Single substitutions in a minibinder against a bacterial CHRD domain-containing protein

The target is a CHRD domain-containing protein from bacteria.

Target sequence: MRIPMAAGLVISSLTLAACGGGRSVEINPQEEMVGTRWNATLATPAELVGATQVRGTGWMVAADQDSDETRAQVTIMNAVPGGEHPWHVHVGRCGNDQGIFGPPEAYDPLSVGGNGQAESTAELPVPVPTSGQYSINVHASPNNMGTIVACGNLAPPSR

Starting binder sequence: MKEFEGKIIELFDENGIFISYYKSQEAMEILFNFLVEQAKKGDFSDLPISLQNLIKDVLELSENPDFDFEDFVKKIRKKGYKIKLIPLK

In silico complex, binder last:
């Protein structure tokens, strides 16, 4: 009667899920966009804090089912109105830049509006990464790429 | 302004700290218009210090009711801001 080993294992899994907290915590588990893309939160690096406090979000994802292209997006706020900034996905974490992911010309600059906000989307002719370290960097200007006005590490999918 | 024609603009504070980069005078006028609007509202304490300082400069200019962008540029240059002009070509 209580002999099925499979029922014991299933019951153990179900009892953890049946504690209610698991079900209420899982919002759209099968349609979770976060589980399919890399996500970043951007902030102004410590050496520039005080002069500016740019904040933002960004992500990258497979652009289509074939996964041979990457779509990346960055959104910033609290930026200086009217400014224009180059941005890229970089290989490496914030502070450890190891080069631009994909062709630089695929990234249109961020043009900051009067409300201090900007958004840009890049279509990259390279597959979305499945491993490694990546970051989104927002640069001061084309003539001052070394000054980073905002940066955020891209967390891998399912993280 | 004639000096801004065909130029990219980099703005630095009096200590040489980067503030922003503008592709044109028209883009930098977006900043100016924002500062004027904030100065009229009078509540800008939650903005970054660099913007608060620029708003205060606009407040000083507003003693002359006909001030414009050229007056703003002259004002901040006198305050020690650096405006770097780079040819587009």
């Amino acid at each position: 009667m209580r002999i099925p080993m499979a029922a014991g294992l299933v019951i153990s899994s179900l009892t953890l899920a049946a504690c209610g907290g698991g079900r209420s915590v899982e919002i759209n588990p099968q349609e979770e966009m976060v589980g399919t893309r890399w996500n970043a939160t951007l902030a102004t690096p410590a050496e520039l804090v005080g002069a500016t406090q740019v904040r933002g979000t960004g992500w990258m994802v497979a652009a289509d089912q074939d996964s041979d292209e990457t779509r990346a997006q960055v959104t910033i706020m609290n930026a200086v109105p009217g400014g224009e900034h180059p941005w890229h996905v970089h290989v490496g974490r914030c502070g450890n830049d190891q080069g631009i992911f994909g062709p630089p010309e695929a990234y249109d600059p961020l043009s900051v509006g009067g409300n201090g906000q900007a958004e840009s989307t890049a279509e990259l002719p390279v597959p979305v990464p499945t491993s490694g370290q990546y970051s989104i960097n927002v640069h001061a200007s084309p003539n001052n790429m070394g000054t980073i006005v905002a940066c955020g590490n891209l967390a891998p999918p399912s993280r | 302004m004639k000096e801004f024609e065909g130029k990219i603009i980099e703005l630095f504070d009096e200590n040489g700290i980067f503030i922003s980069y503008y592709k044109s005078q028209e883009a930098m006028e977006i900043l100016f218009n924002f500062l004027v609007e904030q100065a009229k509202k009078g509540d800008f304490s939650d903005l970054p210090i660099s913007l608060q300082n620029l708003i205060k400069d606009v407040l000083e200019l507003s003693e002359n009711p006909d001030f414009d962008f050229e007056d703003f540029v002259k004002k901040i240059r006198k305050k020690g801001y650096k405006i770097k002009l780079i040819p587009l070509k």

All structures and outcomes below reflect how a computational model sees the interface, and none comes from a laboratory measurement.

Step 1. Phenylalanine in place of Leu31 makes predicted binding much weaker than that of the starting design, which serves as the reference. Leu31, in the binder's first helix, only grazes target Val80 and Pro81. With phenylalanine, the model cannot place the binder reliably. The larger, rigid ring may not fit the space available, either against the target or within the binder.

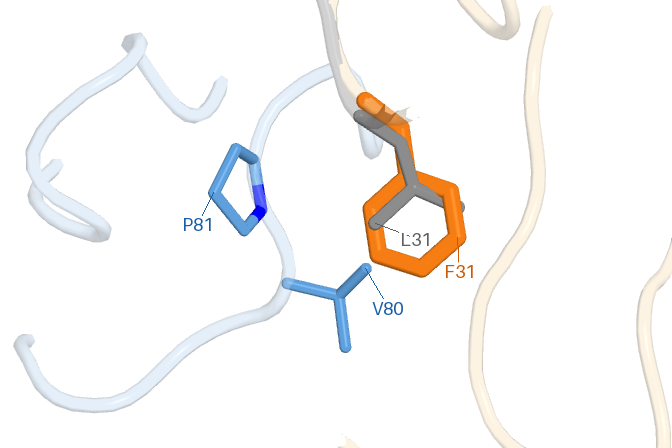
Phenylalanine (orange) in place of binder Leu31 (gray), with target Val80 and Pro81 (blue). Only one of the repeated predictions is pictured each time, with dashes for its possible hydrogen bonds; the discussion ignores those that don't recur across predictions.

Step 2. With histidine in place of Phe34, predicted binding is much weaker. Phe34, also in the first helix, rests against target Pro81. Histidine keeps that contact and adds a hydrogen bond to the backbone of target Gly114, but elsewhere binder Phe18 loses target His85 and Val149, and binder Ile86 loses target Asn143. The smaller, polar ring may shift the binder at a cost the new bond cannot repay.

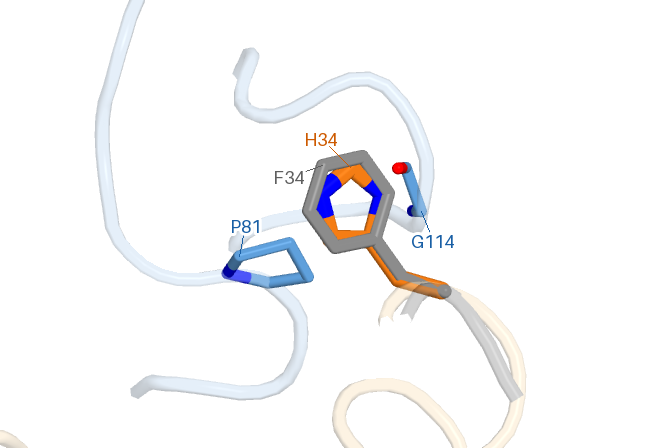
Histidine in place of binder Phe34, with target Pro81 and Gly114.

Step 3. Tryptophan in place of Tyr21 leads to far weaker predicted binding. Tyr21, in the binder's second strand, forms a backbone-to-backbone hydrogen bond with target Glu84 and lies against Glu84, Ser141 and Pro142. The variant has no dependable bound arrangement. Tryptophan could make the same backbone bond in principle, so its bulk or the missing hydroxyl is the likelier problem.

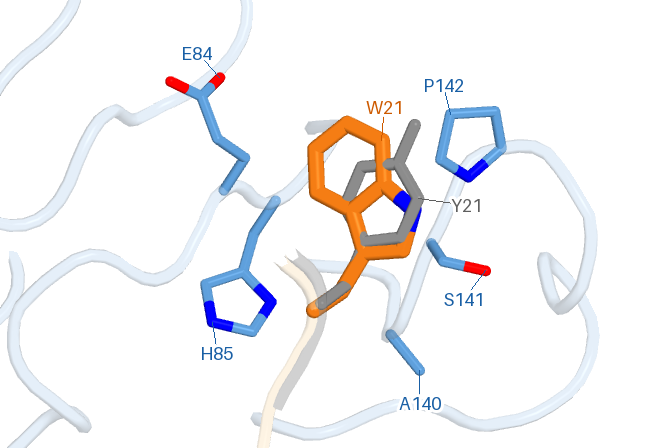
Tryptophan in place of binder Tyr21, with target Glu84, His85, Ala140, Ser141 and Pro142.

Step 4. Lysine in place of Ile30 sharply weakens predicted binding. From the first helix, Ile30 covers target Pro81 and Gly82, and with lysine the binder's position becomes uncertain. Proline and glycine offer a surface for close nonpolar contact but no countercharge, which probably makes this a poor place for lysine.

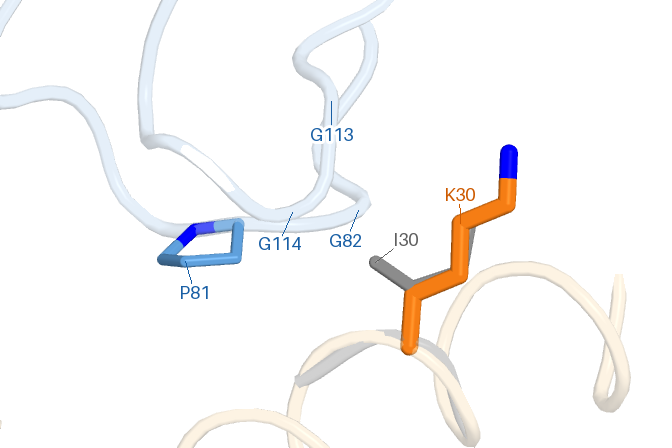
Lysine in place of binder Ile30, with the variant laid onto the earlier design's pose and target Pro81, Gly82, Gly113 and Gly114 shown.

Step 5. When leucine stands in place of Phe34, predicted binding is again much weaker. The ring that meets target Pro81 is gone, and the model finds no convincing complex. Aromatic faces stack well against proline. Since both nonpolar leucine and aromatic histidine fall short, the position appears to need phenylalanine's combination of size, flatness and nonpolar character.

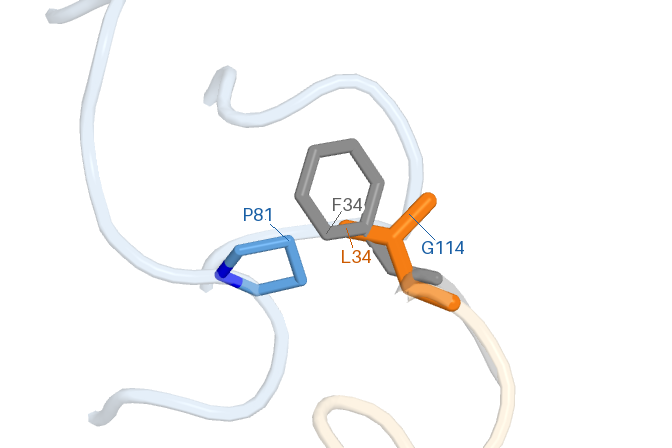
Leucine in place of binder Phe34, with target Pro81 and Gly114.

Step 6. Alanine in place of Leu31 gives much weaker predicted binding. Leucine's contact with target Val80 and Pro81 is slight, yet shortening the side chain leaves the binder without a reliable placement. With both a larger and a smaller residue disfavored, leucine may provide a close fit that supports the helix at the interface.

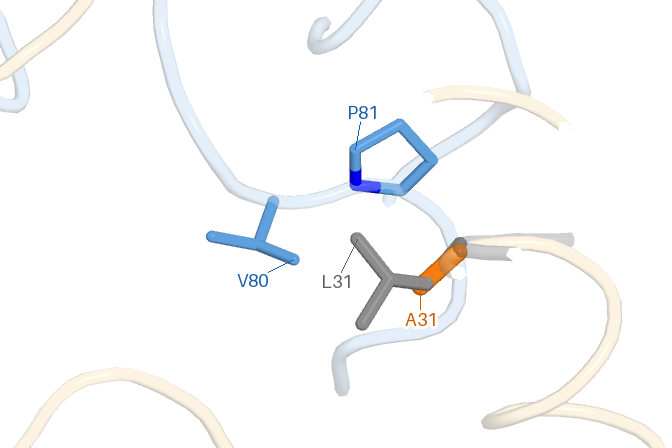
Alanine in place of binder Leu31, with target Val80 and Pro81.

Step 7. For histidine in place of Ile30, predicted binding is far weaker. The contact of isoleucine with target Pro81 and Gly82 gives way to a complex too uncertain to interpret. Histidine and lysine differ in shape but are both polar, suggesting that this patch prefers a compact, nonpolar partner.

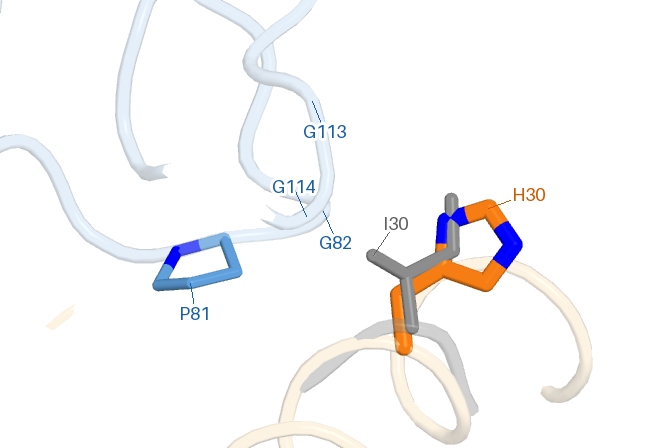
Histidine in place of binder Ile30, with target Pro81, Gly82, Gly113 and Gly114.

Step 8. Leucine in place of Glu10 greatly weakens predicted binding. Glu10, in the binder's first strand, hydrogen-bonds to target Ser141. A leucine side chain cannot do so, and the model no longer settles on a way to dock the binder. The target loop here also carries Asn143 and Asn144, so it plausibly suits a polar side chain better.

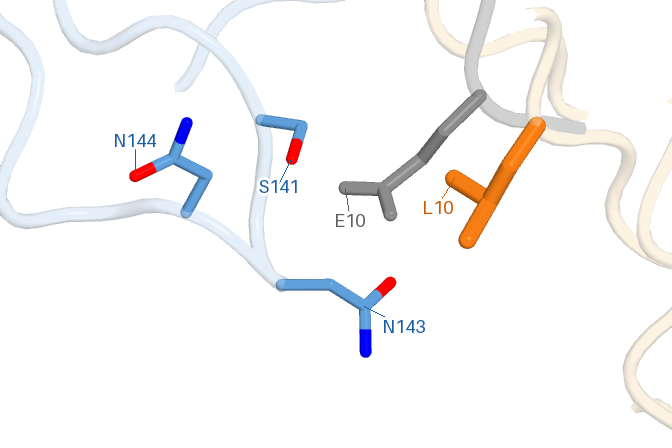
Leucine in place of binder Glu10, with target Ser141, Asn143 and Asn144.

Step 9. Methionine in place of Phe18 makes predicted binding weaker, though less drastically than the preceding substitutions. From a binder loop, Phe18 spans target His85, Ala140 and Val149. Methionine retains only Ala140, and binder Ile86 also loses target Asn143. A slender, flexible chain seems unable to cover this patch as a broad ring does. The starting design remains the reference.

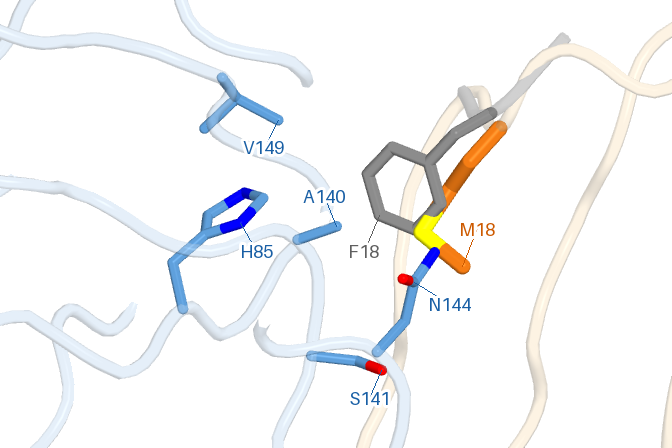
Methionine in place of binder Phe18, with target His85, Ala140, Ser141, Asn144 and Val149.

Step 10. Phenylalanine in place of Tyr22 makes predicted binding stronger, and this variant becomes the reference. Tyr22, in the second strand, lies over target Gly82 and Gly83 and hydrogen-bonds to the backbone of Pro81. Phenylalanine gives up that bond, stays over the glycines and adds target Val80, which binder Leu31 now also contacts. Meanwhile, binder Phe18 loses target His85, binder Ile19 slips from Val80, and binder Ile86 loses target Asn143. The contacts are thus a mixed account, but removing the hydroxyl may let the ring seat better on the backbone that the glycines leave exposed.

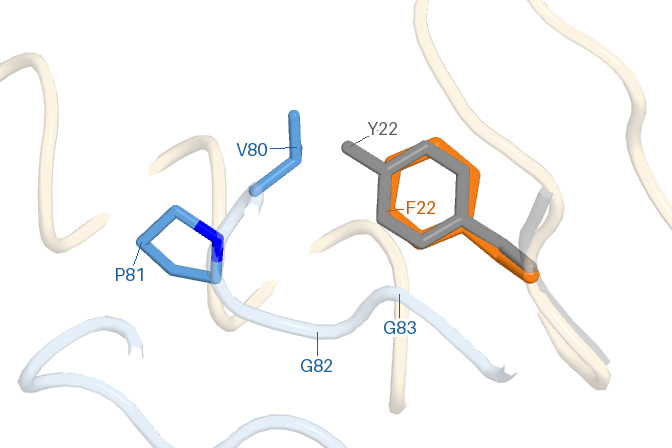
Phenylalanine in place of binder Tyr22, with target Val80, Pro81, Gly82 and Gly83.

Step 11. With glycine in place of Ile8, predicted binding is much stronger, and the new reference carries both Gly8 and Phe22. Neither residue at this first-strand position makes a lasting contact with the target. Elsewhere, binder Glu10 now nestles against target Ser141, binder Phe18 regains target His85, and binder Ile86 regains target Asn143. The effect appears indirect: losing the side chain may let the binder's strands adjust, although the contacts do not show how.

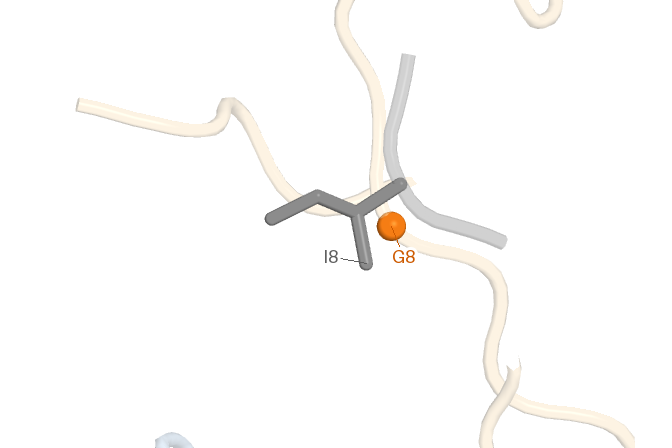
Glycine in place of binder Ile8, with no target residue close enough to be drawn.

Step 12. Leucine in place of Ile19 leaves predicted binding about the same, so the reference stands. Ile19, in the second strand, only brushes target Thr52 and Val80, and leucine is just as loosely associated with Ala51 and Val80. Exchanging similar side chains at such a marginal contact apparently matters little.

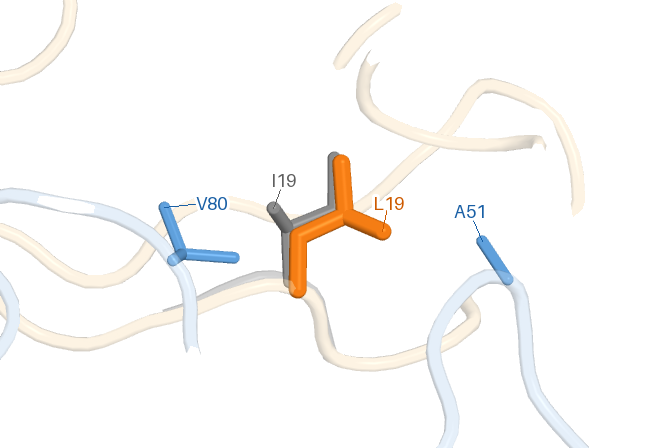
Leucine in place of binder Ile19, with target Ala51 and Val80.

Step 13. Lysine in place of Ile19 also makes little difference to predicted binding and is not kept. Instead of isoleucine's glancing contacts, lysine forms a hydrogen bond to the backbone of target Gly50, while binder Leu51 loses target Val80. The gain and loss may offset each other. Tolerance of both leucine and lysine suggests a peripheral position.

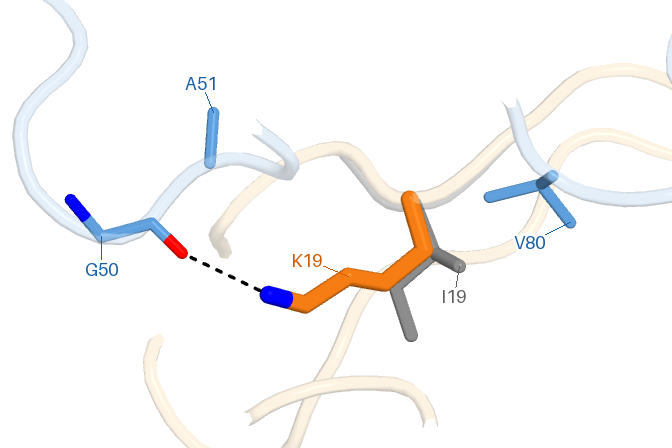
Lysine in place of binder Ile19, with target Gly50, Ala51 and Val80.

Step 14. With histidine in place of Phe22, predicted binding is essentially unchanged, and the reference keeps phenylalanine. Histidine gives up target Val80 and Gly83 but stays against Gly82 and hydrogen-bonds to its backbone, while binder Ile49 picks up target Gly50. A polar ring is therefore acceptable here. Phenylalanine's advantage over tyrosine may owe more to its shorter reach, which histidine shares, than to its nonpolar character.

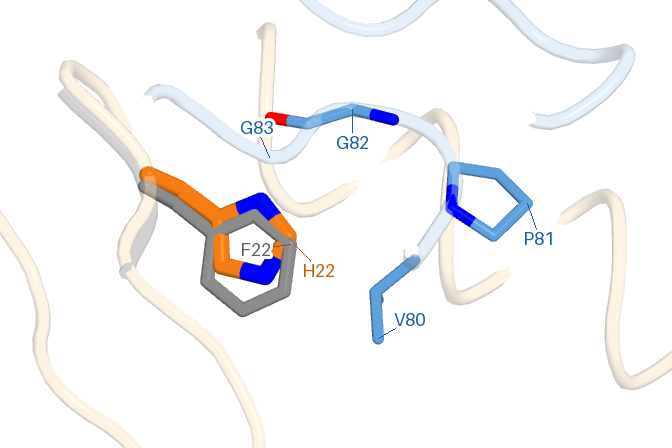
Histidine in place of binder Phe22, with target Val80, Pro81, Gly82 and Gly83.

Step 15. Lysine in place of Leu88 has no appreciable effect on predicted binding and is not carried forward. The position lies in a loop at the binder's C-terminal end, and neither side chain steadily touches the target. The added charge can presumably remain in solvent.

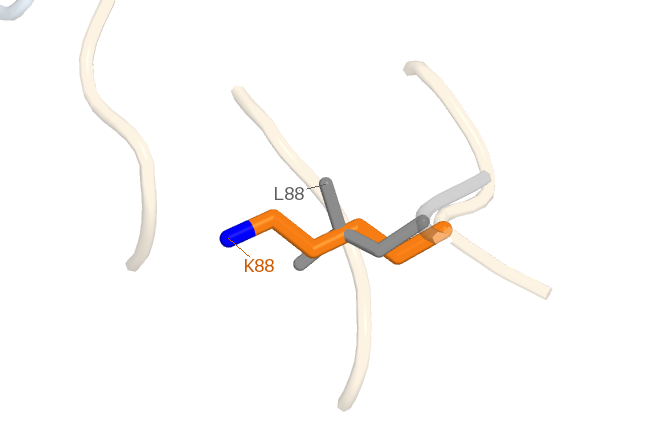
Lysine in place of binder Leu88, with no target residue close enough to be drawn.

Step 16. For lysine in place of Ser50, predicted binding stays about level, and the reference is retained. Ser50, in the binder's second helix, sits against target Ala51. Lysine keeps that contact, extends to target Gly50 and forms a backbone-to-backbone hydrogen bond with it. That bond does not use lysine's charged tip, and the added contacts at this edge of the site seem to contribute little.

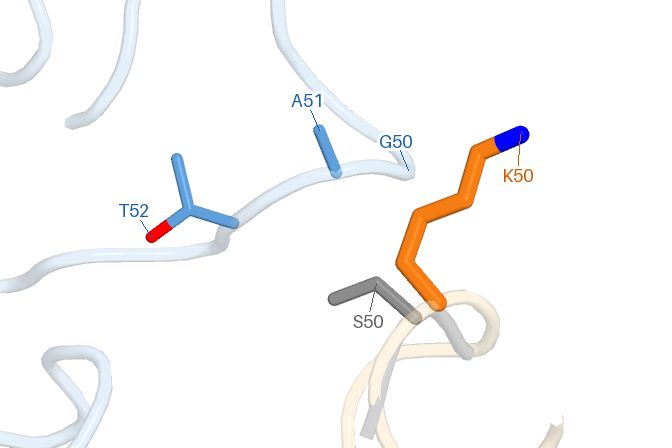
Lysine in place of binder Ser50, with target Gly50, Ala51 and Thr52.

The best design overall is that of step 11, with glycine in place of Ile8 and phenylalanine in place of Tyr22. Its interface is modelled with confidence, and its predicted binding is much stronger than that of the starting design.

Final binder sequence: MKEFEGKGIELFDENGIFISYFKSQEAMEILFNFLVEQAKKGDFSDLPISLQNLIKDVLELSENPDFDFEDFVKKIRKKGYKIKLIPLK

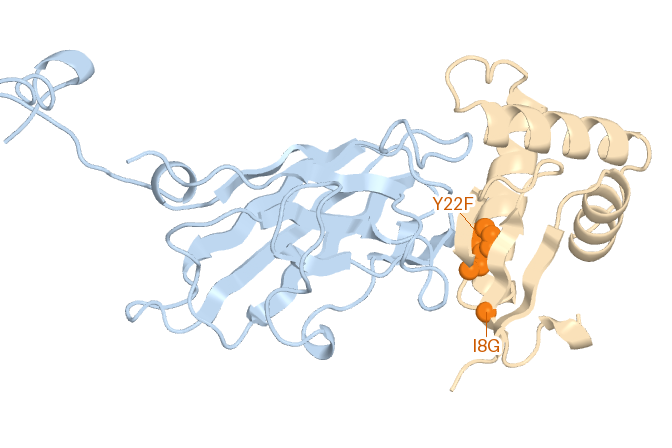
The whole final complex, with the target in pale blue, the binder in pale orange and the side chains that differ from the start as orange spheres.

The predictions favor a binder that covers the target stretch from Val80 to Gly83 with closely fitted, mostly nonpolar side chains. On the binder's first helix, these are isoleucine at position 30 over target Pro81 and Gly82, leucine at 31 against Val80 and Pro81, and phenylalanine at 34 on Pro81. Binder position 22 suits a ring shorter than tyrosine, with phenylalanine and histidine performing alike.

Alongside this patch, the predictions favor binder Tyr21, paired through its backbone with target Glu84 and resting on Ser141 and Pro142, and binder Phe18 across target His85, Ala140 and Val149. Binder position 10 appears to need a hydrogen-bonding partner for target Ser141, which glutamate supplies. Binder Lys23 forms a salt bridge with target Glu84 in the model, though no substitution tests its importance. Away from direct contact, glycine is favored over isoleucine at binder position 8, while positions 19, 50 and 88 accept lysine without predicted gain.

The changes to avoid in the binder, on these predictions, are polar residues at 30, a markedly larger or smaller residue at 31, histidine or leucine at 34, tryptophan at 21, methionine at 18 and leucine at 10. An extra hydrogen bond is not in itself a sign of stronger predicted binding, and it is a poor trade when the surrounding fit is lost.